# Shaping a minibinder against a DUF2384 protein

The target was a DUF2384 domain-containing protein from Oceanospirillaceae, possibly just one domain of it: MNSNQKQGSEALAAINALFPEVDIMTPAGNLSAVRKGVSGEALRSIVNIVGERNLIAKTIGKDVSTLSKSYRLKRLSPIASDNLIGTLRVYVRAVMIYDSVDVAKEWMNTSIPALGGEIPISLLDTHAGRELVNLTLRKIESGEYV

The starting design was a helical minibinder of 84 residues: SEEEEELIEQIIDYFERAKAYYLKLLPKRDEPNMQRHFRIVRYLARKVARLLEELKKSDDKVKVLKKILKVMKKIYADPKLQAQ

The two are predicted to dock like this:
């Protein structure tokens, strides 16, 4: 296992530890995690694992300058939790596909003509954008050419 | 085995298709966005090289060939998306 592959596995394990009762990559696990609500502590951990403070703040409807105030909350609102888990699921999928945090992040910052020249990371703050990125990742994983 | 041969044929087919797309992208290699794509491809190519070494030593050739095919699919899909 090389250093990039080990880094990817460690990041995924850290994310899984935040949701010990469910697999957020399944529809049922996603729903359960959203209904329970993401804690402020989990939010802090997600920011430390993923980075992307501006994206995460925007995703949960907060200014990046006040993001740390949310770390003290018992739980985020249902809407913020739903949005945050949706963004996190895209991150997890990219890391699983590339088996490297660094490579997944490189991909997310690459302009893609098939997406109208958009950069994937810029699309993650909305549900529609996340759906487009997920579709692209599935095409990459499947090697769609037929 | 027959399964091994089918996997090898698929891997070669993906490699040849990917090569055609990368030749089209080569003139743009110095563009910053394209340099990011080529860094991703180099990472994936190194992964294939490691898997080929694993294949030489493996008792379960089919398992390793399936891993190689997964990586080749990514190597193919990336330049296809960029060539559109």
């Amino acid at each position: 296992m090389n250093s990039n592959q080990k880094q990817g596995s460690e990041a995924l394990a850290a994310i899984n530890a935040l949701f010990p009762e469910v697999d957020i990559m399944t529809p049922a696990g996603n729903l359960s995690a959203v209904r329970k609500g993401v804690s402020g502590e989990a939010l802090r951990s997600i920011v430390n694992i993923v980075g992307e403070r501006n994206l995460i703040a925007k995703t949960i409807g907060k200014d990046v300058s006040t993001l740390s105030k949310s770390y003290r909350l018992k739980r985020l609102s249902p809407i913020a939790s739903d949005n945050l888990i949706g963004t996190l699921r895209v991150y997890v999928r990219a890391v699983m596909i590339y088996d490297s945090v660094d490579v997944a992040k490189e991909w997310m910052n690459t302009s893609i003509p098939a997406l109208g020249g958009e950069i994937p990371i810029s699309l993650l703050d909305t549900h529609a954008g996340r759906e487009l990125v997920n579709l692209t990742l599935r095409k990459i994983e499947s090697g769609e050419y037929v | 085995s027959e399964e091994e041969e089918e996997l090898i044929e698929q891997i070669i087919d993906y490699f040849e298709r990917a090569k055609a797309y990368y030749l089209k992208l080569l003139p743009k290699r110095d563009e910053p966005n394209m340099q990011r794509h080529f860094r991703i491809v180099r990472y994936l190519a190194r992964k294939v090289a490691r898997l080929l070494e694993e294949l030489k030593k493996s008792d379960d050739k089919v398992k390793v060939l399936k891993k190689i095919l997964k990586v080749m699919k990514k190597i193919y899909a990336d330049p296809k998306l960029q060539a559109q």

The site covered the target's helical patch around Tyr98, Val103 and Trp107, its loop around Ser111, and its C-terminal stretch from Ile140 onward. Binder helix 2 lay across the patch, helix 1 met the tail, and helix 3 touched all three regions. Every structure and binding effect here was computed, and none was measured. Each mutant was compared with the parent sequence, meaning the best design up to that point.

## Helix 2 and its flanks

For the mutant with Asn33 to Ser and Arg50 to Lys, predicted affinity fell. Binder Asn33 had rested against target Thr110 and Ser111, hydrogen bonding to the latter's backbone, while Arg50 only grazed target Asn2. A shorter serine might not reach that backbone, but the mutant could not be placed reliably, leaving its contacts unknown.

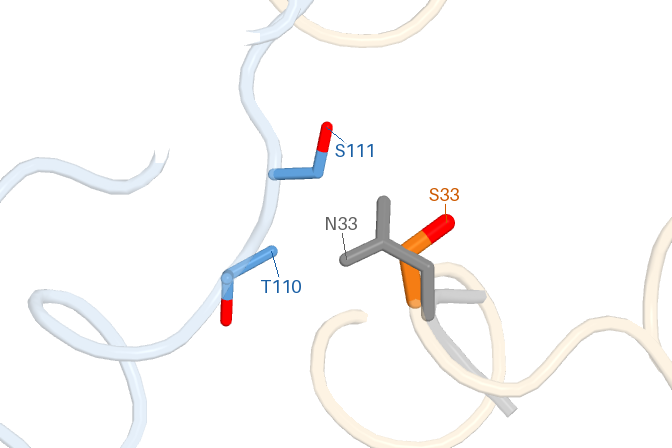
Binder Asn33 to Ser beside target Thr110 and Ser111, with the old side chain gray, the new one orange and target residues blue. These views use one predicted model apiece and draw its polar contacts as dashes; a bond that most other predictions lack is treated as absent in the text.

Modelled affinity following Arg17 to Gly and Tyr43 to His turned out lower. Binder Arg17 had leaned on target Tyr145. Tyr43 had fitted against target Asn4, Ser100 and Val103 while hydrogen bonding to the backbone of Tyr98 and Asp99. Both substitutions shortened a contacting side chain, and no convincing complex emerged.

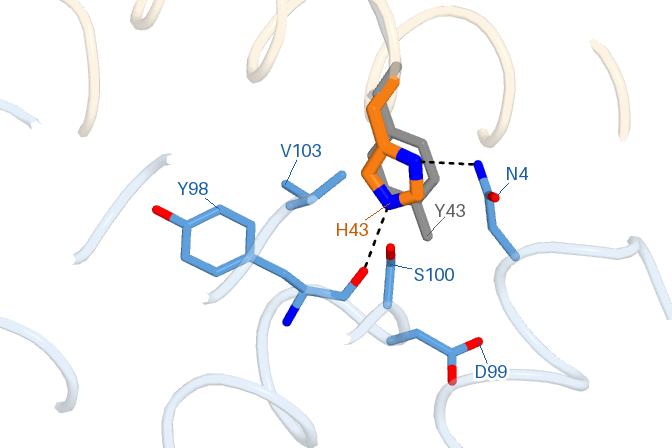
Binder Tyr43 to His with target Asn4, Tyr98, Asp99, Ser100 and Val103.

With Arg36 to Gln, Arg39 to Gln and Gln82 to His in the binder, affinity was expected to fall steeply. Arg39 had formed a salt bridge with target Glu106, while Arg36 and Gln82 had hydrogen bonded to the backbone of target Asn109 and Ser111, respectively. The new binding mode was uncertain, though losing positive charge near a glutamate plausibly contributed.

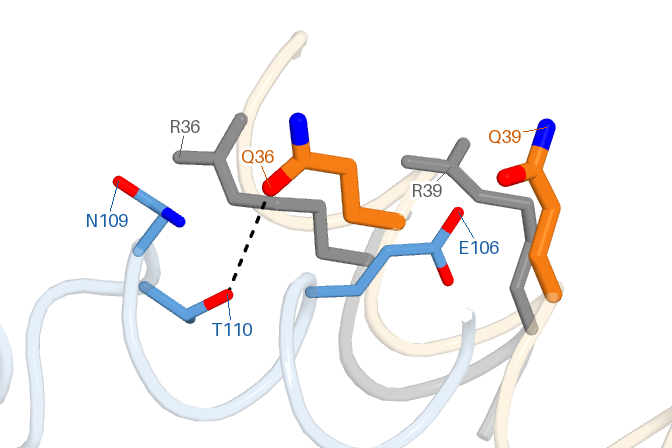
Binder Arg36 to Gln and Arg39 to Gln near target Glu106, Asn109 and Thr110.

The mutant combining Arg50 to His, Tyr76 to Phe and Lys80 to Gln dropped in predicted affinity. Binder Tyr76 had lain against target Gly143 and Tyr145, whereas the other two positions were only marginally involved. Phenylalanine keeps the ring and gives up the hydroxyl, but without a dependable structure the cause stayed open.

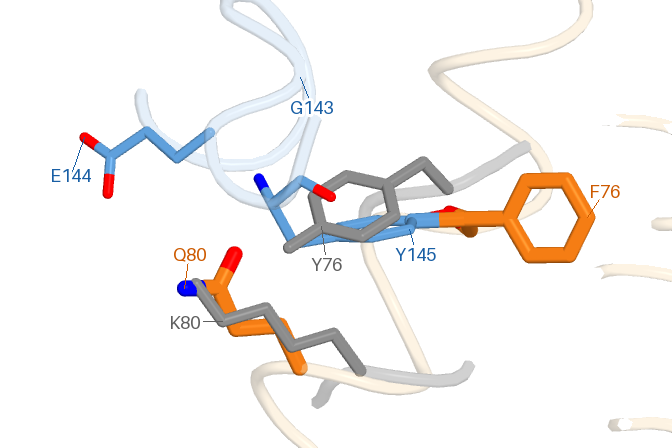
Binder Lys80 to Gln and Tyr76 to Phe beside target Gly143, Glu144 and Tyr145.

Computed affinity after Asp13 to Glu, Arg39 to Tyr and Leu44 to Met came out much lower. In the parent sequence, Asp13 hydrogen bonded to target Tyr145, Arg39 paired with target Glu106, and Leu44 touched target Tyr98. The mutant's position was unresolved. Tyrosine cannot supply a salt bridge, although the two milder substitutions may also have mattered.

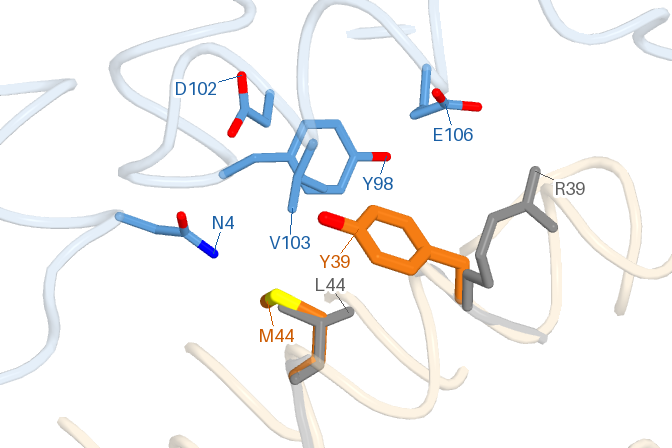
Binder Arg39 to Tyr and Leu44 to Met with target Asn4, Tyr98, Asp102, Val103 and Glu106.

When the binder carried Tyr14 to Gln and Ile40 to His, its predicted affinity fell sharply. Tyr14 had covered target Gly143 and Tyr145 and hydrogen bonded to the Gly143 backbone. Ile40 had nestled among target Tyr98, Val103, Glu106 and Trp107. A polar ring seems ill suited to that largely hydrophobic pocket, but no trustworthy model was available to check.

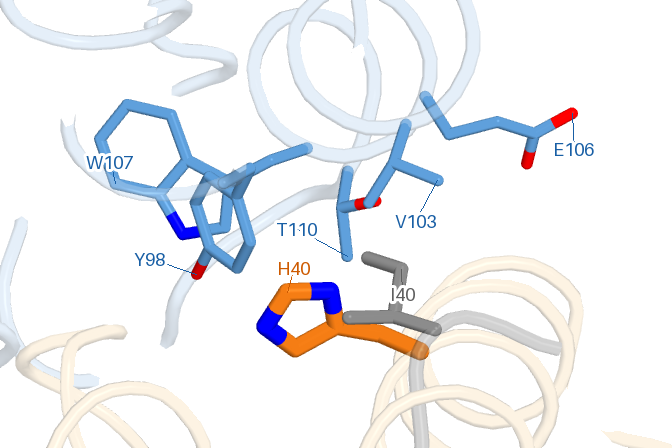
Binder Ile40 to His, laid onto the parent's pose, among target Tyr98, Val103, Glu106, Trp107 and Thr110.

## The target's C-terminal tail

For Arg17 to Gly alone, modelled affinity fell a long way, and the binder had no well-defined position. Glycine removes the side chain that had rested on target Tyr145 and also tends to destabilize helices. Either effect could account for the loss.

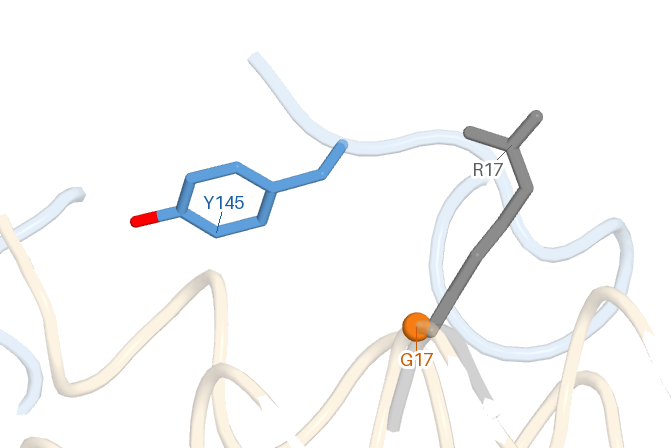
Binder Arg17 to Gly next to target Tyr145.

Predicted affinity following Asp30 to Asn and Lys80 to Ala turned out much higher. Binder Lys80 had merely brushed target Glu144 and Tyr145, whereas Ala80 sat against target Val146. Loop position 30 made no lasting contact in either form. A small, helix-favoring alanine may have let the tail settle closer, though neither substitution was tested alone. Both entered the parent sequence.

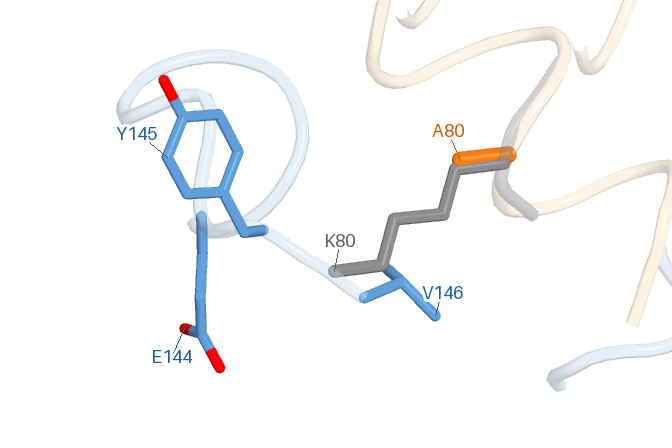
Binder Lys80 to Ala beside target Glu144, Tyr145 and Val146.

With Tyr14 to Arg, the binder's affinity was expected to fall heavily. Arginine kept the tyrosine's contacts with target Gly143 and Tyr145, including the backbone hydrogen bond. Elsewhere, binder His37, Tyr76 and Pro79 gained contacts, but Ile40 and Leu44 left target Tyr98, and Lys73 left target Ser142. The cost may have come from this wider rearrangement.

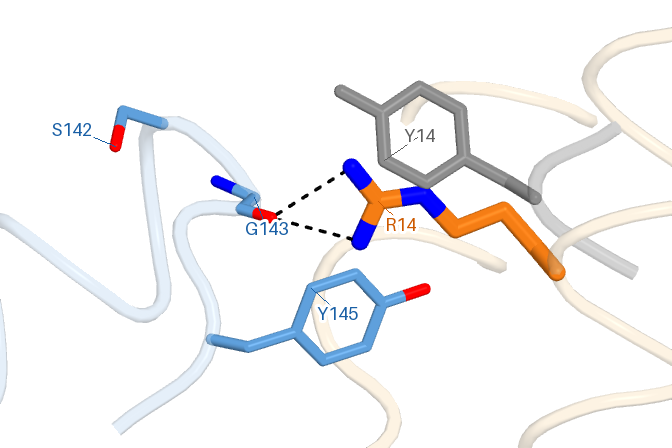
Binder Tyr14 to Arg with target Ser142, Gly143 and Tyr145.

For the mutant with Tyr14 to Arg, Tyr43 to His and Asp78 to Asn, computed affinity declined sharply. Binder Arg14 kept only its bond to the target Gly143 backbone. His43 gained a hydrogen bond to target Asn4 but lost Asp99 and Ser100, and Asn78 found no steady partner. Binder Arg17, Lys73 and Gln84 also lost contacts, suggesting a generally looser fit.

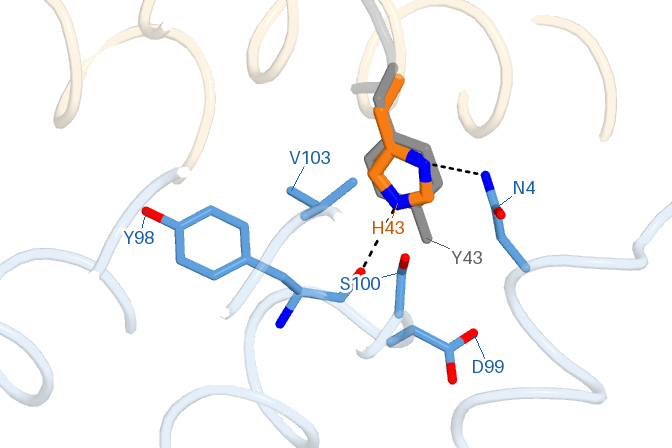
Binder Tyr43 to His among target Asn4, Tyr98, Asp99, Ser100 and Val103.

Affinity after Arg17 to Gly and Tyr21 to Asn was predicted to be far lower, with no credible binding mode. Binder Tyr21 had hydrogen bonded to the backbone of target Val146, a long reach for asparagine. Gly17 had already been costly alone in an earlier parent, so Asn21's share was unclear.

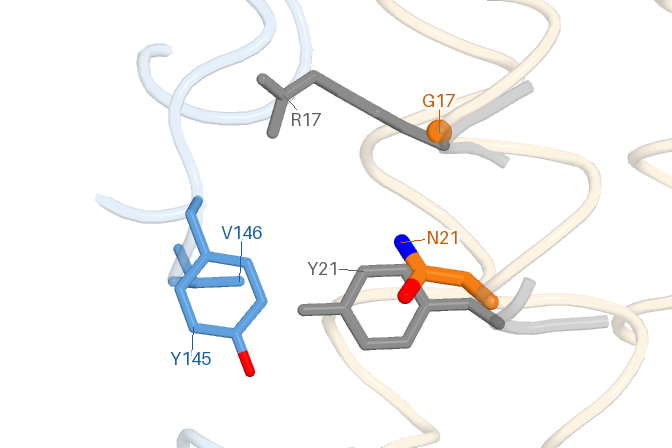
Binder Arg17 to Gly and Tyr21 to Asn near target Tyr145 and Val146.

## Around target Tyr98, Ser111 and Tyr145

When the binder carried Ile40 to Tyr and Lys73 to Tyr, modelled affinity dropped greatly. Ile40 had occupied the pocket by target Tyr98 and Trp107, and Lys73 had run along target Ser142 and Gly143. Bulky rings might have crowded either spot, but the predicted complex was too uncertain to tell.

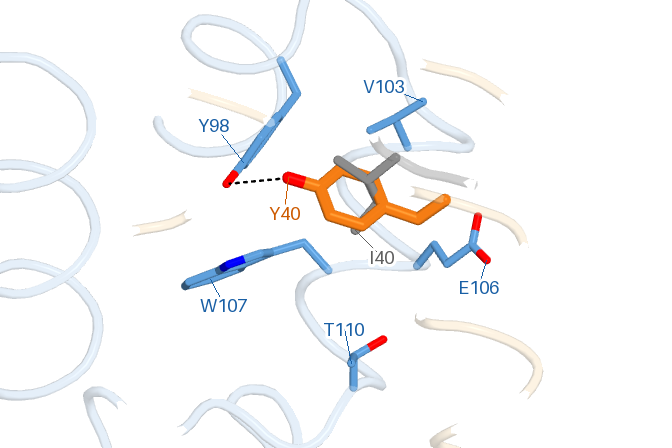
Binder Ile40 to Tyr among target Tyr98, Val103, Glu106, Trp107 and Thr110.

For Asp78 to Asn alone, predicted affinity rose. The binder's aspartate had only skimmed target Tyr98 and Trp107, while asparagine hydrogen bonded to Tyr98. A neutral amide is probably easier to bury beside aromatic rings than a carboxylate, although this bond had been absent in the earlier mutant with Arg14 and His43. Binder Arg36 lost some contact with target Asn109, and Asn78 joined the parent sequence.

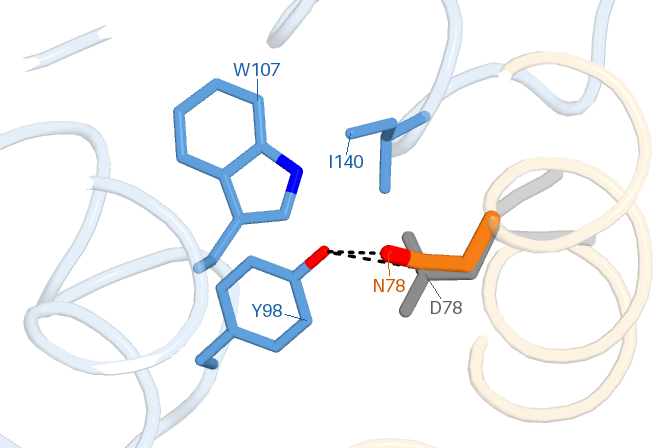
Binder Asp78 to Asn beside target Tyr98, Trp107 and Ile140.

Computed affinity following Tyr14 to Arg in this new parent turned out much lower. Arginine still bonded to the target Gly143 backbone but no longer lay against Gly143 and Tyr145. Binder His37 reached target Thr110, while Tyr76 lost its bond to the target Val146 backbone and Leu81 pulled away from target Ala114 and Ile140. Again, the effects spread well beyond the substitution.

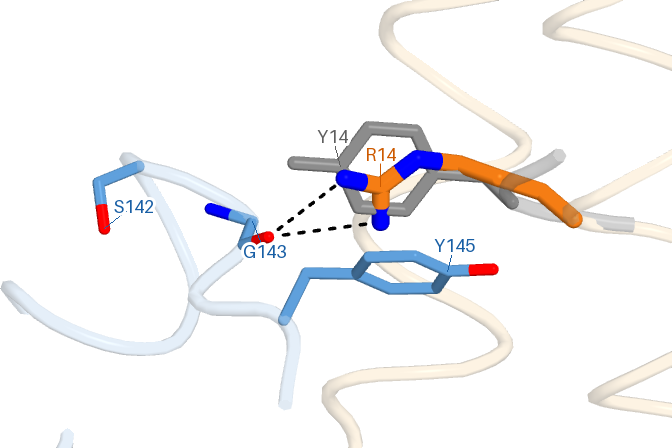
Binder Tyr14 to Arg beside target Ser142, Gly143 and Tyr145.

With Asn33 to His, His37 to Lys and Asn78 to Phe, affinity was expected to fall steeply. Phenylalanine could not replace binder Asn78's hydrogen bond to target Tyr98, and histidine may have disturbed Asn33's fit against target Ser111. His37 had made only glancing contact with target Thr110. No reliable structure distinguished these possibilities.

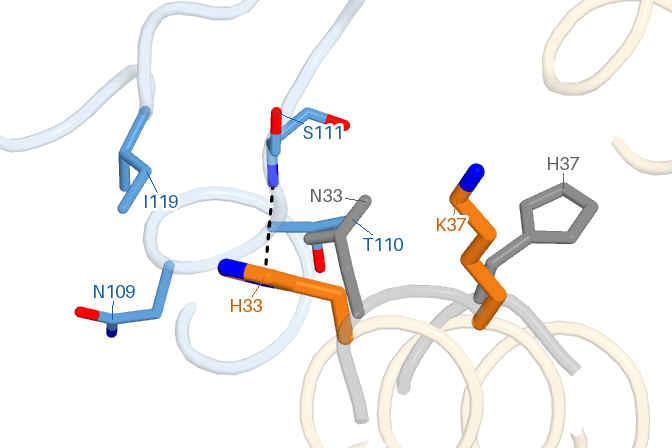
Binder Asn33 to His and His37 to Lys near target Asn109, Thr110, Ser111 and Ile119.

For the mutant with Asn33 to Tyr and Ile40 to Phe, predicted affinity fell markedly, and its placement was doubtful. Large rings replaced both the amide bonded to the target Ser111 backbone and the branched side chain beside target Trp107. Since phenylalanine is hydrophobic, any trouble at binder position 40 was more likely one of size or shape.

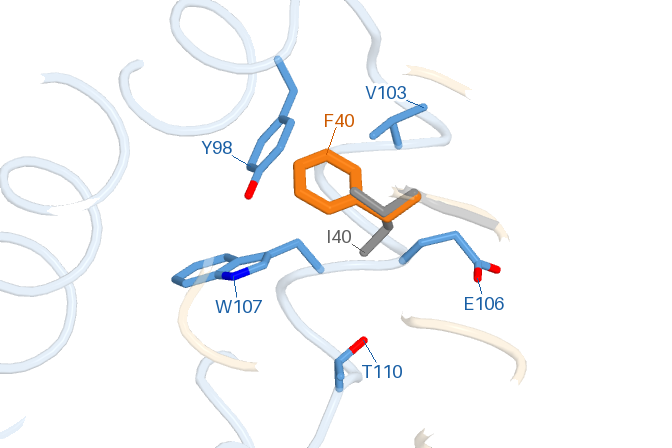
Binder Ile40 to Phe, overlaid on the parent's pose, with target Tyr98, Val103, Glu106, Trp107 and Thr110.

Modelled affinity after Asn33 to Tyr and Lys74 to Arg came out far lower. Binder Arg74 preserved lysine's contacts with target Ile97 and Ile140, including the bond to the Ile97 backbone. Tyr33 touched target Ser111 but lost the backbone bond and the Thr110 contact. Binder Arg36 gained contacts with target Glu106 and Asn109, yet Asp13, Tyr14 and Arg17 all let go of target Tyr145, which may have been the larger cost.

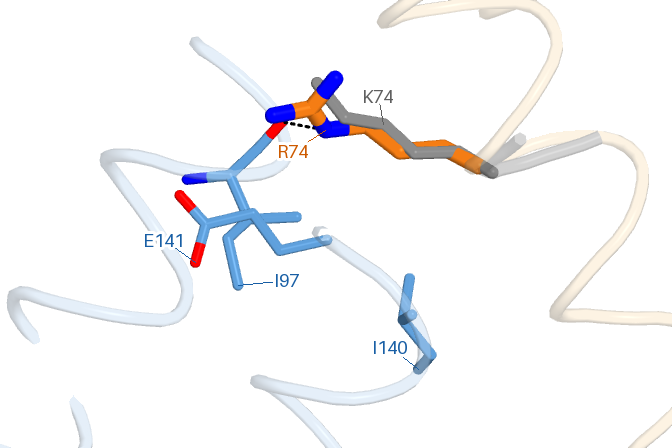
Binder Lys74 to Arg with target Ile97, Ile140 and Glu141.

When the binder carried Arg39 to Gln, Ile40 to Arg and Leu81 to Phe, predicted affinity plunged. These substitutions removed the charge paired with target Glu106, put a charge at the hydrophobic pocket, and enlarged the side chain facing target Ala114 and Ile140. Any could have hurt, and the complex could not be modelled with confidence.

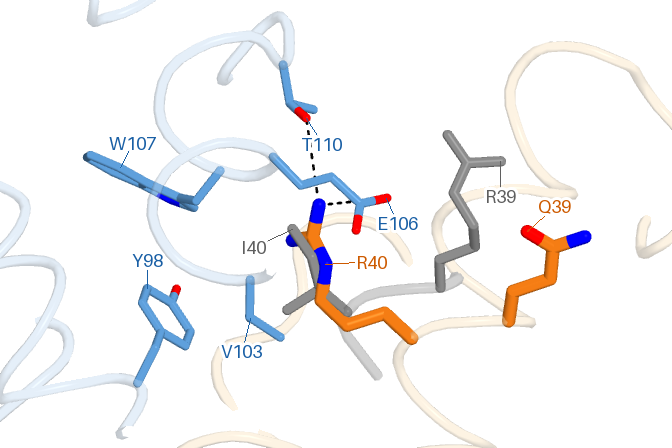
Binder Ile40 to Arg and Arg39 to Gln among target Tyr98, Val103, Glu106, Trp107 and Thr110.

For the mutant with Tyr14 to Arg, Ile40 to Val and Pro79 to Asn, computed affinity rose, and all three were kept. Binder Arg14 bonded to the target Gly143 backbone and now both touched and hydrogen bonded to Tyr145. Val40 retained isoleucine's pocket partners, and position 79 had no steady contact before or after. Because Arg14 alone had twice been costly, its companions probably mattered. A smaller valine or the removal of a helix proline may have adjusted the fit, but neither was isolated.

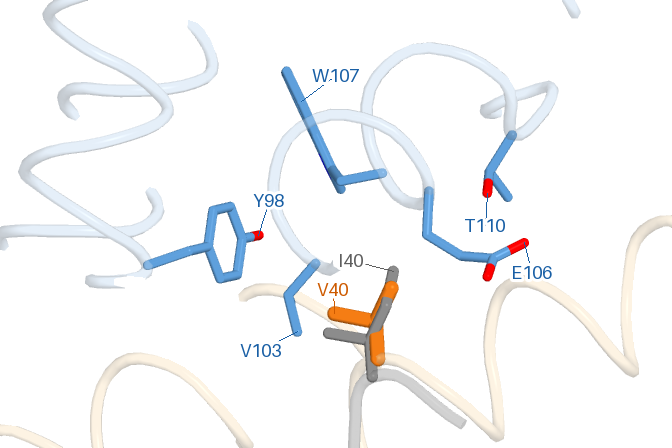
Binder Ile40 to Val among target Tyr98, Val103, Glu106, Trp107 and Thr110.

## What the target wants

That mutant was the best overall, with a confidently modelled interface and predicted binding far stronger than at the start. It carried Arg14, Asn30, Val40, Asn78, Asn79 and Ala80: SEEEEELIEQIIDRFERAKAYYLKLLPKRNEPNMQRHFRVVRYLARKVARLLEELKKSDDKVKVLKKILKVMKKIYANNALQAQ

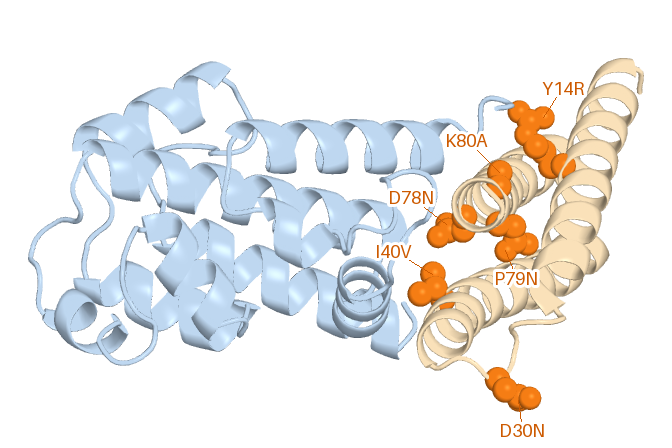
The final complex, with the target pale blue, the binder pale orange and side chains that differ from the start shown as orange spheres.

At the target's helical patch, the predictions favored a compact, branched hydrophobic residue at binder position 40, supported by Tyr43 and Leu44. Binder Arg39 and Lys47 supplied positive charges for target Glu106 and Asp99. Neutral asparagine at position 78, bonding to target Tyr98, was the only substitution to raise predicted affinity by itself.

Along the target loop, they favored retaining binder Asn33, Arg36 and Gln82 as backbone hydrogen-bond partners. Binder Lys74, Ala77 and Leu81 provided aliphatic surface for target Ile140. At the tail, binder Asp13, Arg17 and Tyr76 surrounded target Tyr145, and Ala80 with Asn30 brought the largest predicted step up. Position 14 suited tyrosine, or arginine when accompanied by Val40 and Asn79.

The predictions argued against glycine at binder position 17 and against introducing Arg14 alone. They also disfavored rings or arginine at 40, loss of the charge at 39, and replacement of Asn33, though those changes were only ever tested alongside others.